Editing a nanobody against a single-stranded DNA-binding protein

The starting design is a nanobody modelled against a single-stranded DNA-binding protein from an unclassified Bacteroidota bacterium. It sits on a strand near the target's C terminus and on the helix beside it, using mainly its CDR1 and CDR3 loops. Every structure and effect described here comes from a computer prediction of the interface, not from measurement.

Target sequence: MEQTVNKTVNKVELTGYMGADPSVFQISKNSKKAIVRMATNENFRNKVGDWEQRTSWHNVVLWGKLAEMADAELRKGMRISVAGRLSYRKYTGKDGQERFVTEVIASEVELLKAETKVSA

Starting nanobody: QVQLVESGGGSAQPGGSLRLSCAVSGSRFLIYTMGWFRQAPGKQRELVARIRSISGDTNYADSVKGRFTISRDNGWNTVYLQSNSLKPEDSAVYYCNVARMSLSRGGYYDYWGQGTQVTVSS

Here is the predicted structure of the unmutated complex.
């Protein structure tokens, strides 16, 4: 019996906040897609010792049942966790130009409590 | 682990008031609903009041409408039941309940407190 060990890993985990309501598309009779735009933040000290925040935006793609649940339950401002994989694709824009996008294809999405803030 | 701790139970006279509180801790997931159920001896557990955490929509048993008010704090860590105009038939163990929804599993997961006794003298 031959065992083949997979040498590659494509795995993404994100925790962050949604920047808009999901964009939802019915691709076919039984194929729903949702796109969730979410932000992650990194805090770091700058050169003068002050704390700064860097925000990164991610395109998260949900298919099928996840897309249906997102349509029903996810809204702008919610905190979510996502597990999935990176996907790189291209498409032709309305102007005829080829465009490239990086997406996270979600396998898991969950709603989280908002972070508890501590007053300054 | 999610923990629910009820408080505010006890004895009251008819027409009196009690304020029940339930502190929810240990969940990293958004709490979808928060609520109160009660169970009198020999009876099945019944819904008293429920609130949807985000929308604030409430649902009450007919037997408590106009007398009981459910609320929660802004952080959804505590749910309250203001119980006014108490009657002997309100005597029961009151249980805090919270639920979360899972998008990945497509279902709801309930958590229950240990209960707090409310006794209204006859």
């Amino acid at each position: 019996m031959e065992q083949t060990v997979n040498k590659t890993v494509n795995k993404v985990e994100l925790t962050g906040y949604m920047g808009a309501d999901p964009s939802v598309f019915q691709i076919s009779k039984n194929s729903k897609k949702a796109i969730v735009r979410m932000a992650t933040n990194e805090n770091f000290r700058n050169k003068v010792g002050d704390w700064e925040q860097r925000t990164s935006w991610h395109n998260v793609v949900l298919w099928g049942k996840l897309a249906e649940m997102a349509d029903a339950e996810l809204r702008k401002g919610m905190r979510i966790s996502v597990a999935g994989r990176l996907s790189y694709r291209k498409y032709t824009g309305k102007d005829g130009q080829e465009r490239f996008v990086t997406e996270v294809i979600a396998s898991e999405v969950e709603l989280l409590k908002a972070e508890t803030k501590v007053s300054a | 682990q999610v923990q629910l701790v009820e408080s505010g139970g006890g004895s009251a006279q008819p027409g009196g008031s009690l304020r029940l509180s339930c502190a929810v801790s240990g969940s990293r997931f958004l709490i979808y609903t928060m609520g109160w159920f009660r169970q009198a001896p020999g009876k099945q557990r019944e819904l008293v009041a429920r609130i949807r955490s985000i929308s604030g929509d409430t649902n009450y048993a007919d037997s408590v409408k106009g007398r009981f008010t459910i609320s929660r704090d802004n952080g959804w860590n505590t749910v309250y039941l203001q119980s006014n105009s108490l009657k002997p038939e309100d005597s029961a163990v009151y249980y805090c309940n919270v639920a979360r929804m899972s998008l990945s599993r497509g279902g709801y997961y309930d958590y229950w407190g240990q209960g707090t006794q409310v006794t209204v003298s006859s």

Numbering is sequential along each chain and follows no antibody scheme. In CDR1, Arg28 and Leu30 make backbone hydrogen bonds with the target's Lys113 and Leu111, respectively, while Phe29 and Leu30 cover its Glu110, Leu111 and Leu112. Framework Asn77 also bonds to target Lys113. In CDR3, Met101 lies against the helix, Leu103 tucks between helix and strand, and Arg100, Ser102 and Ser104 make polar contacts with target Glu110. Each trial edits the best design so far.

The first trial puts lysine in place of Arg28, and predicted affinity is essentially unchanged. Either residue bonds to target Lys113 through its backbone, which probably explains why the two basic side chains serve about equally. Arginine stays.

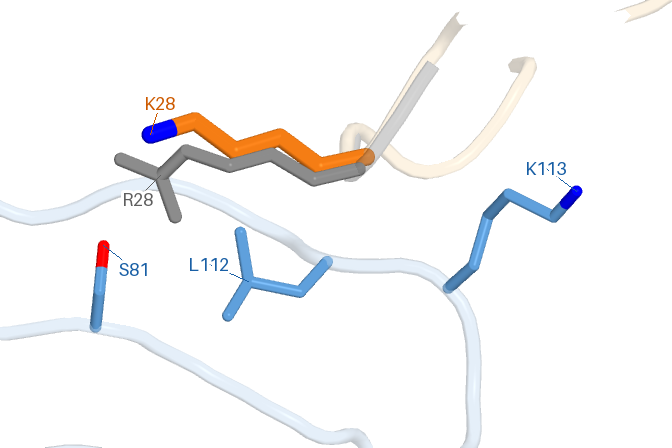
Lysine in place of Arg28 near target Leu112 and Lys113, with the old side chain gray, the new one orange and the target's residues blue. The close-ups each come from a single predicted structure, whose polar contacts are dashed; the text follows the consensus of the predictions, so the two can differ.

The next trial combines glycine in place of Ser102, tyrosine in place of Leu103, aspartate in place of Ser104 and tyrosine in place of Gly106. Computed binding goes down sharply, and no reliable pose emerges. Tyrosine may crowd the nonpolar pocket that Leu103 fills, and aspartate may be repelled by target Glu108 and Glu110, but the edits cannot be judged separately.

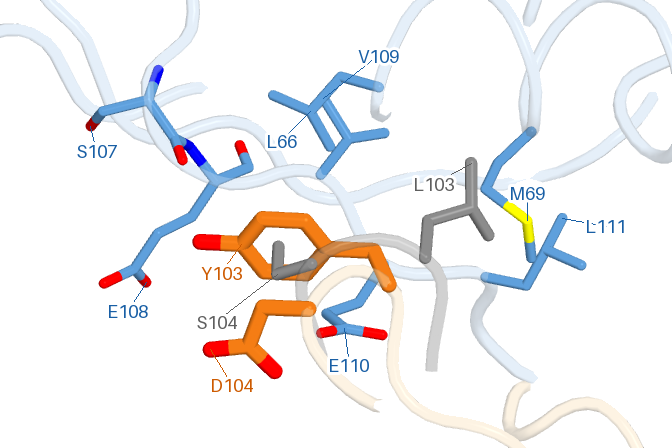
Tyrosine in place of Leu103 and aspartate in place of Ser104, overlaid on the earlier pose near target Met69, Glu108 and Glu110.

With leucine in place of Ser27, proline in place of Ile54, and threonine in place of both Ser104 and Tyr108, predicted affinity falls steeply. The nanobody's placement becomes uncertain. Of the original residues, only Ser104 is closely engaged, bonding to target Val109 and Glu110. Threonine's extra methyl group might not fit there, though the other edits could also be responsible.

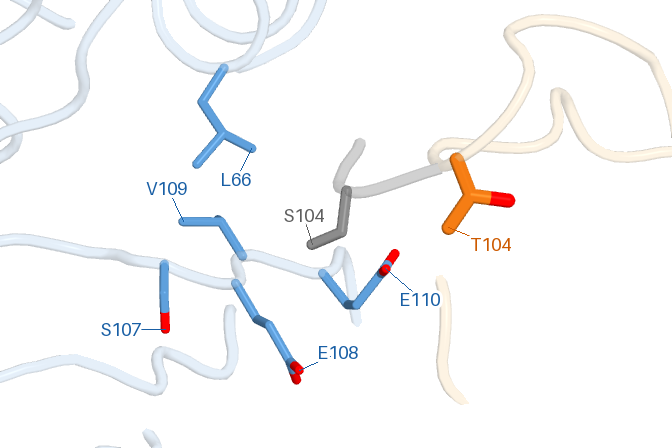
Threonine in place of Ser104, overlaid on the earlier pose near target Glu108, Val109 and Glu110.

Valine in place of Arg100 is disfavored by the calculation. Arginine forms a salt bridge with target Glu110, which a short, uncharged side chain cannot do. That loss is the likely cause, although the variant has no dependable pose to inspect.

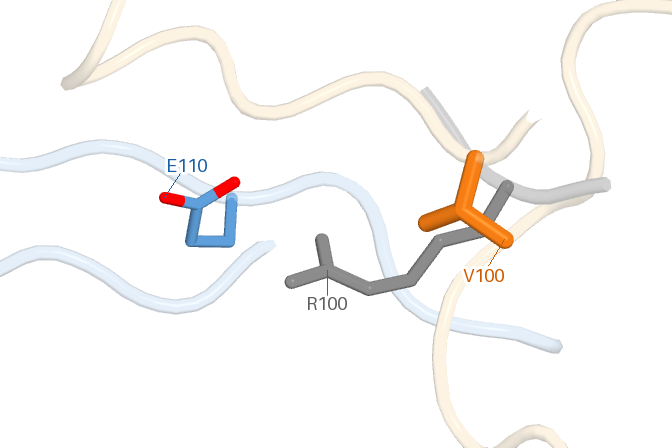
Valine in place of Arg100, shown with target Glu110.

Serine in place of Ile31, arginine in place of Tyr32 and tyrosine in place of Met101 are together expected to hurt greatly. Beforehand, Ile31 has no steady contact, Tyr32 grazes target Glu73, and Met101 rests on target Met69 and Glu73. A rigid ring may suit that helix less well than flexible methionine, but with combined edits and no settled pose this is a guess.

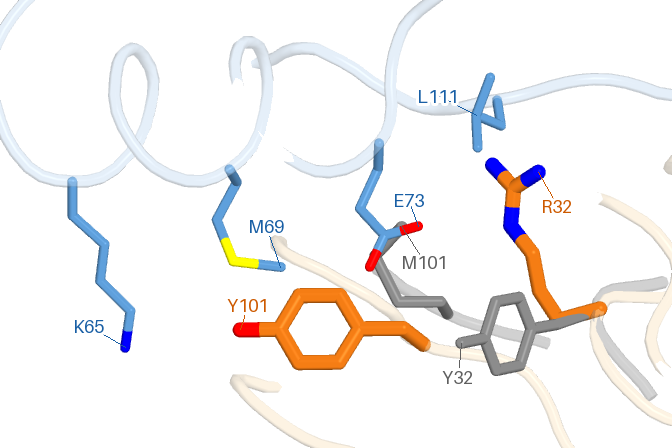
Tyrosine in place of Met101 and arginine in place of Tyr32, overlaid on the earlier pose near target Met69 and Glu73.

Another trial puts phenylalanine in place of both Leu30 and Leu103, serine in place of Ile31 and aspartate in place of Ser102. Computed binding goes far down, leaving the new contacts unknown. Both leucines sit against target Leu111, where rings may be too bulky, and aspartate would bring a negative charge beside target Glu110.

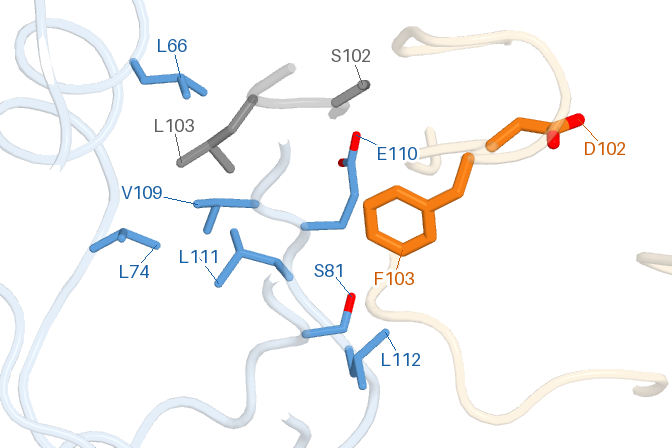
Phenylalanine in place of Leu103 and aspartate in place of Ser102, overlaid on the earlier pose near target Leu74, Glu110 and Leu111.

Serine in place of Arg28, leucine in place of Phe29, phenylalanine in place of Leu103 and tyrosine in place of Ser104 come next. The set is strongly disfavored by the calculation and yields no trustworthy pose. It alters both loops where they meet the target's strand, so the cause could lie in either.

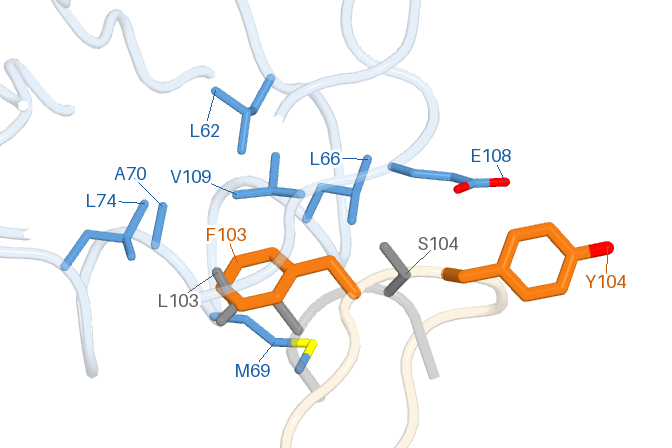
Phenylalanine in place of Leu103 and tyrosine in place of Ser104, near target Met69, Glu108 and Val109.

With phenylalanine in place of Leu103 as the only edit, predicted affinity falls. Leucine nestles among target Met69, Leu74, Val109 and Leu111, whereas the variant cannot be placed with confidence. Both side chains are hydrophobic, so the pocket seems to select by size and shape too.

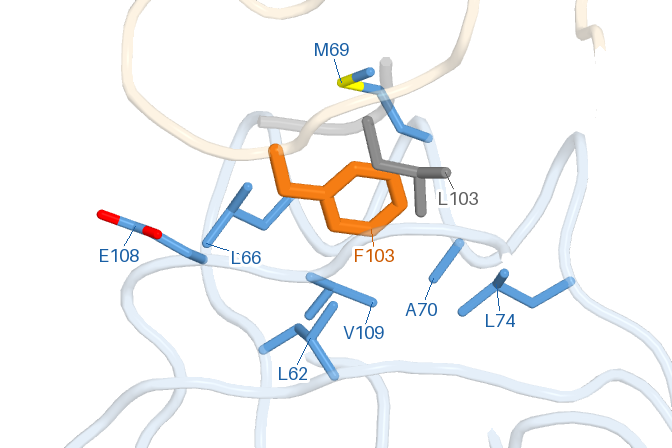
Phenylalanine in place of Leu103, near target Met69, Leu74 and Val109.

Isoleucine in place of Leu30 is expected to hurt. Leucine lies on target Leu111 and Leu112 and pairs its backbone with the former. Isoleucine is the same size but branches closer to the backbone, which may disturb that arrangement, though the new pose is too uncertain to tell. The starting design remains the best design so far.

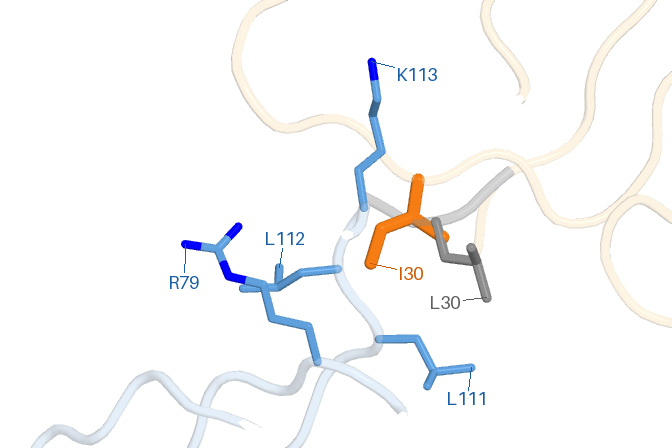
Isoleucine in place of Leu30, overlaid on the earlier pose near target Leu111 and Leu112.

The next trial brings lysine in place of Arg28, phenylalanine in place of Ile54, leucine in place of Met101 and isoleucine in place of Leu103. Predicted affinity rises. In CDR2, Ile54 only brushes target Met78, whereas Phe54 settles against it and target Arg75. The other edited residues keep their partners. Nearby, the nanobody's Ser104 gains a backbone-to-backbone bond with target Val109 and stops resting on target Glu108. The ring's broader contact is a plausible source of the gain, but no trial isolates it. All four edits are carried forward.

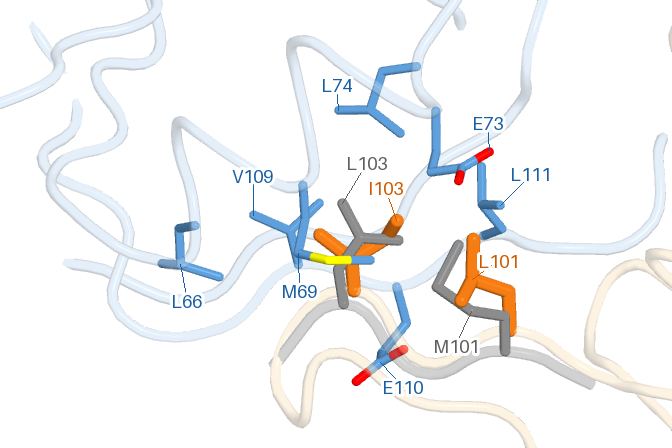
Isoleucine in place of Leu103 and leucine in place of Met101, near target Met69, Glu73, Leu74 and Val109.

With proline in place of Ser102, computed binding goes down steeply, and the pose is no longer well defined. Proline removes the hydroxyl that can bond to target Glu110. Perhaps more importantly, it constrains the backbone between the nanobody's Leu101 and Ile103, both of which lie against the target.

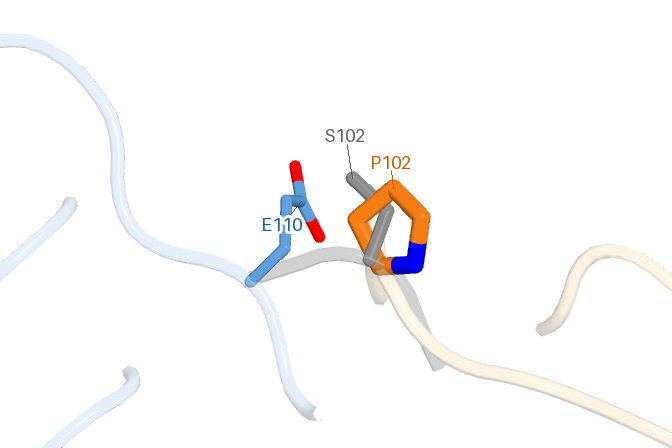
Proline in place of Ser102, overlaid on the earlier pose beside target Glu110.

Threonine in place of Ser27, tyrosine in place of Phe29 and glutamate in place of the nanobody's Tyr109 are together favored by the calculation. Thr27 still skims target Lys113, Tyr29 covers target Glu110 and Leu112 as phenylalanine does, and Glu109 has no steady contact. The nanobody's Lys28 now leans on target Leu112, but the contacts otherwise do little to explain the gain. These edits join the best design so far.

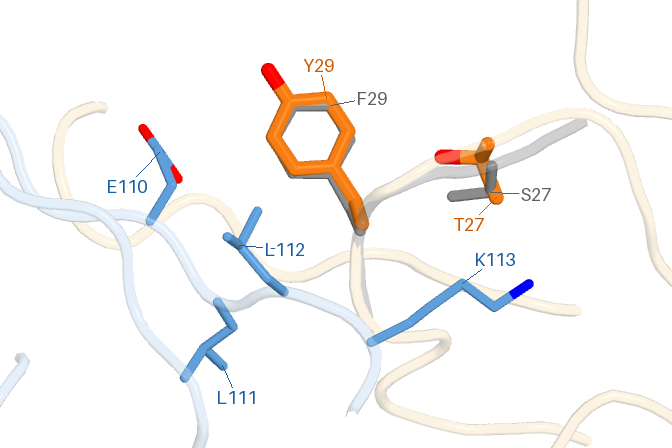
Tyrosine in place of Phe29 and threonine in place of Ser27, near target Glu110, Leu112 and Lys113.

Lysine in place of Ser102 makes predicted affinity fall sharply. Despite its positive charge, lysine forms no salt bridge with target Glu110 and only grazes it and target Met69. The neighboring Ile103 loses its backbone bond to target Glu110 and its contact with target Leu111, and the nanobody's Tyr32 also comes off that leucine. The long side chain appears to unsettle the fit around it.

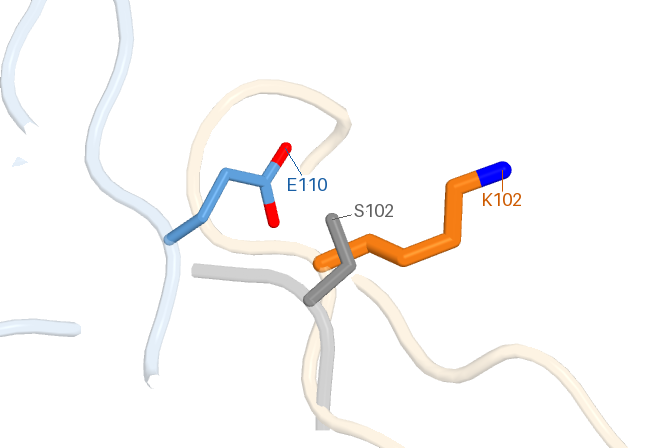
Lysine in place of Ser102, beside target Glu110.

Histidine in place of Ser102 makes computed binding go up. Like lysine, it gives up serine's hydrogen bond and only lightly meets target Met69 and Glu110, so that bond seems dispensable. This time, however, the nanobody's Ile103 keeps its contacts and also presses against target Glu110. Position 102 may matter chiefly for how it seats its neighbor. Histidine is kept.

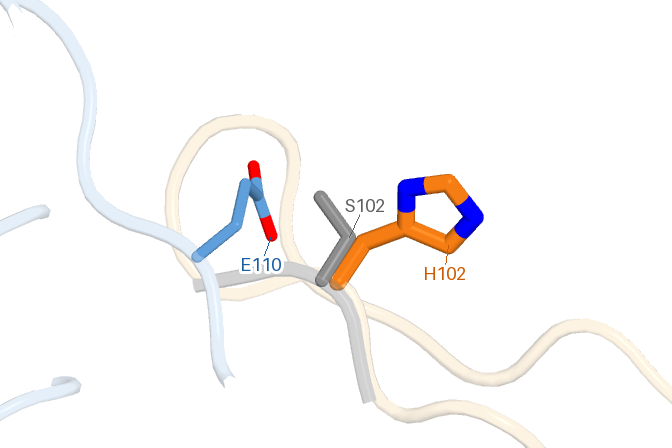
Histidine in place of Ser102, beside target Glu110.

Aspartate in place of both Thr27 and Arg105, with tryptophan in place of Ser104, is expected to hurt badly. No clear pose results. Ser104 bonds closely to target Val109 and Glu110, where tryptophan probably lacks room. Arg105 bonds to target Lys65 through its backbone, so its side chain's role is less clear, though added negative charge may be unwelcome near the acidic strand.

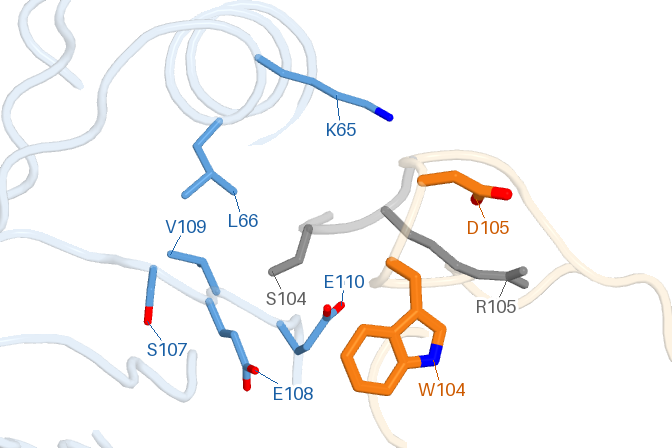
Tryptophan in place of Ser104 and aspartate in place of Arg105, overlaid on the earlier pose near target Lys65, Glu108 and Glu110.

Given valine in place of Leu30, glutamate in place of Arg105 and serine in place of Gly106, predicted affinity falls a long way. The new contacts cannot be read reliably. Valine branches near the backbone like the isoleucine tried earlier and has less reach toward target Leu111 and Leu112. The charge reversal or the loss of glycine's flexibility could also contribute.

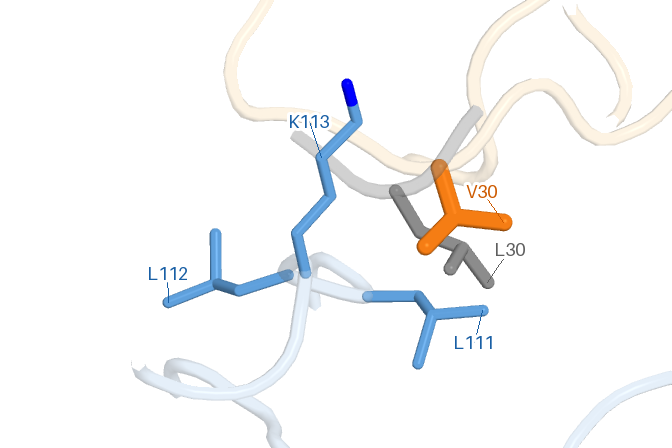
Valine in place of Leu30, near target Leu111, Leu112 and Lys113.

Leucine in place of Thr27 is strongly disfavored by the calculation. Either residue makes only glancing contact with target Lys113, so the local contacts do not explain it. Elsewhere in the nanobody, Tyr32 shifts its packing from target Leu111 to Glu73, and Phe54 loses contact with target Gly77, suggesting an indirect effect on how the loops sit.

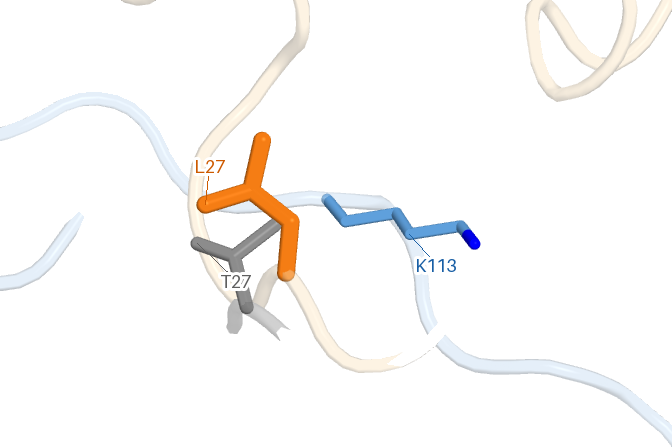
Leucine in place of Thr27, beside target Lys113.

With leucine in place of Tyr29, computed binding goes down greatly. The ring lies across target Glu110 and Leu112, whereas leucine hardly reaches that stretch. The nanobody also loses Arg100's salt bridge to target Glu110 and Tyr32's contact with target Leu111. Since phenylalanine makes the same contacts as tyrosine, a broad aromatic face is probably what this position needs.

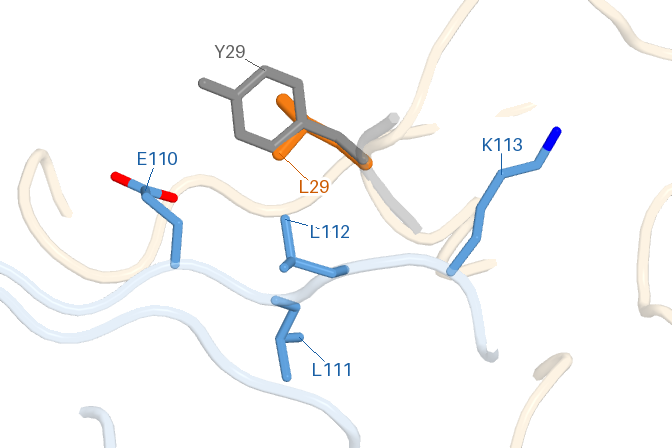
Leucine in place of Tyr29, near target Glu110, Leu111, Leu112 and Lys113.

The best design overall is the one from the histidine trial, and its predicted affinity is far above that of the start. Its edited residues are Thr27, Lys28, Tyr29, Phe54, Leu101, His102, Ile103 and Glu109.

Final nanobody: QVQLVESGGGSAQPGGSLRLSCAVSGTKYLIYTMGWFRQAPGKQRELVARIRSFSGDTNYADSVKGRFTISRDNGWNTVYLQSNSLKPEDSAVYYCNVARLHISRGGYEDYWGQGTQVTVSS

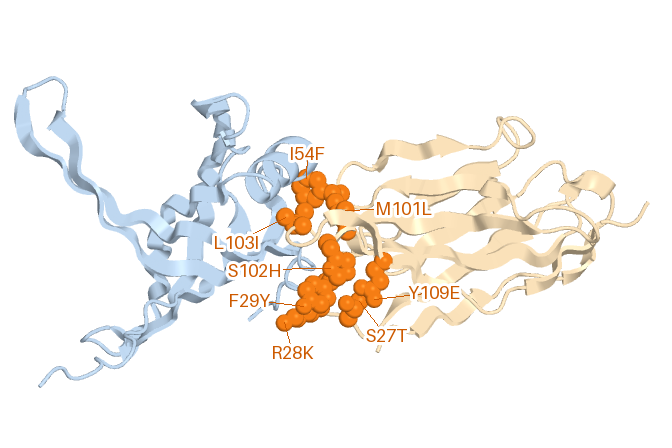
The whole final complex, with the target pale blue, the nanobody pale orange and the side chains that differ from the start as orange spheres.

The predictions favor a binder that makes backbone hydrogen bonds along the target from Val109 to Lys113 and covers the nonpolar surface alongside. In CDR1, that means an aromatic ring at 29 and leucine at 30, with either arginine or lysine at 28. In CDR3, it means arginine at 100 to pair with target Glu110, leucine or methionine at 101 against the helix, and isoleucine or leucine at 103 in the pocket. Histidine is the best residue tried at 102. Serine at 104 against the strand and phenylalanine at 54 on target Met78 also belong to the favored design, though neither position is tested alone.

The predictions argue against leucine at 27 or 29, isoleucine at 30, valine at 100, proline or lysine at 102 and phenylalanine at 103. Combined edits suggest, less firmly, avoiding bulky or acidic residues at 104 and acidic ones at 102 and 105. At this site, predicted binding appears to depend on a side chain's shape as much as on its charge or hydrophobicity.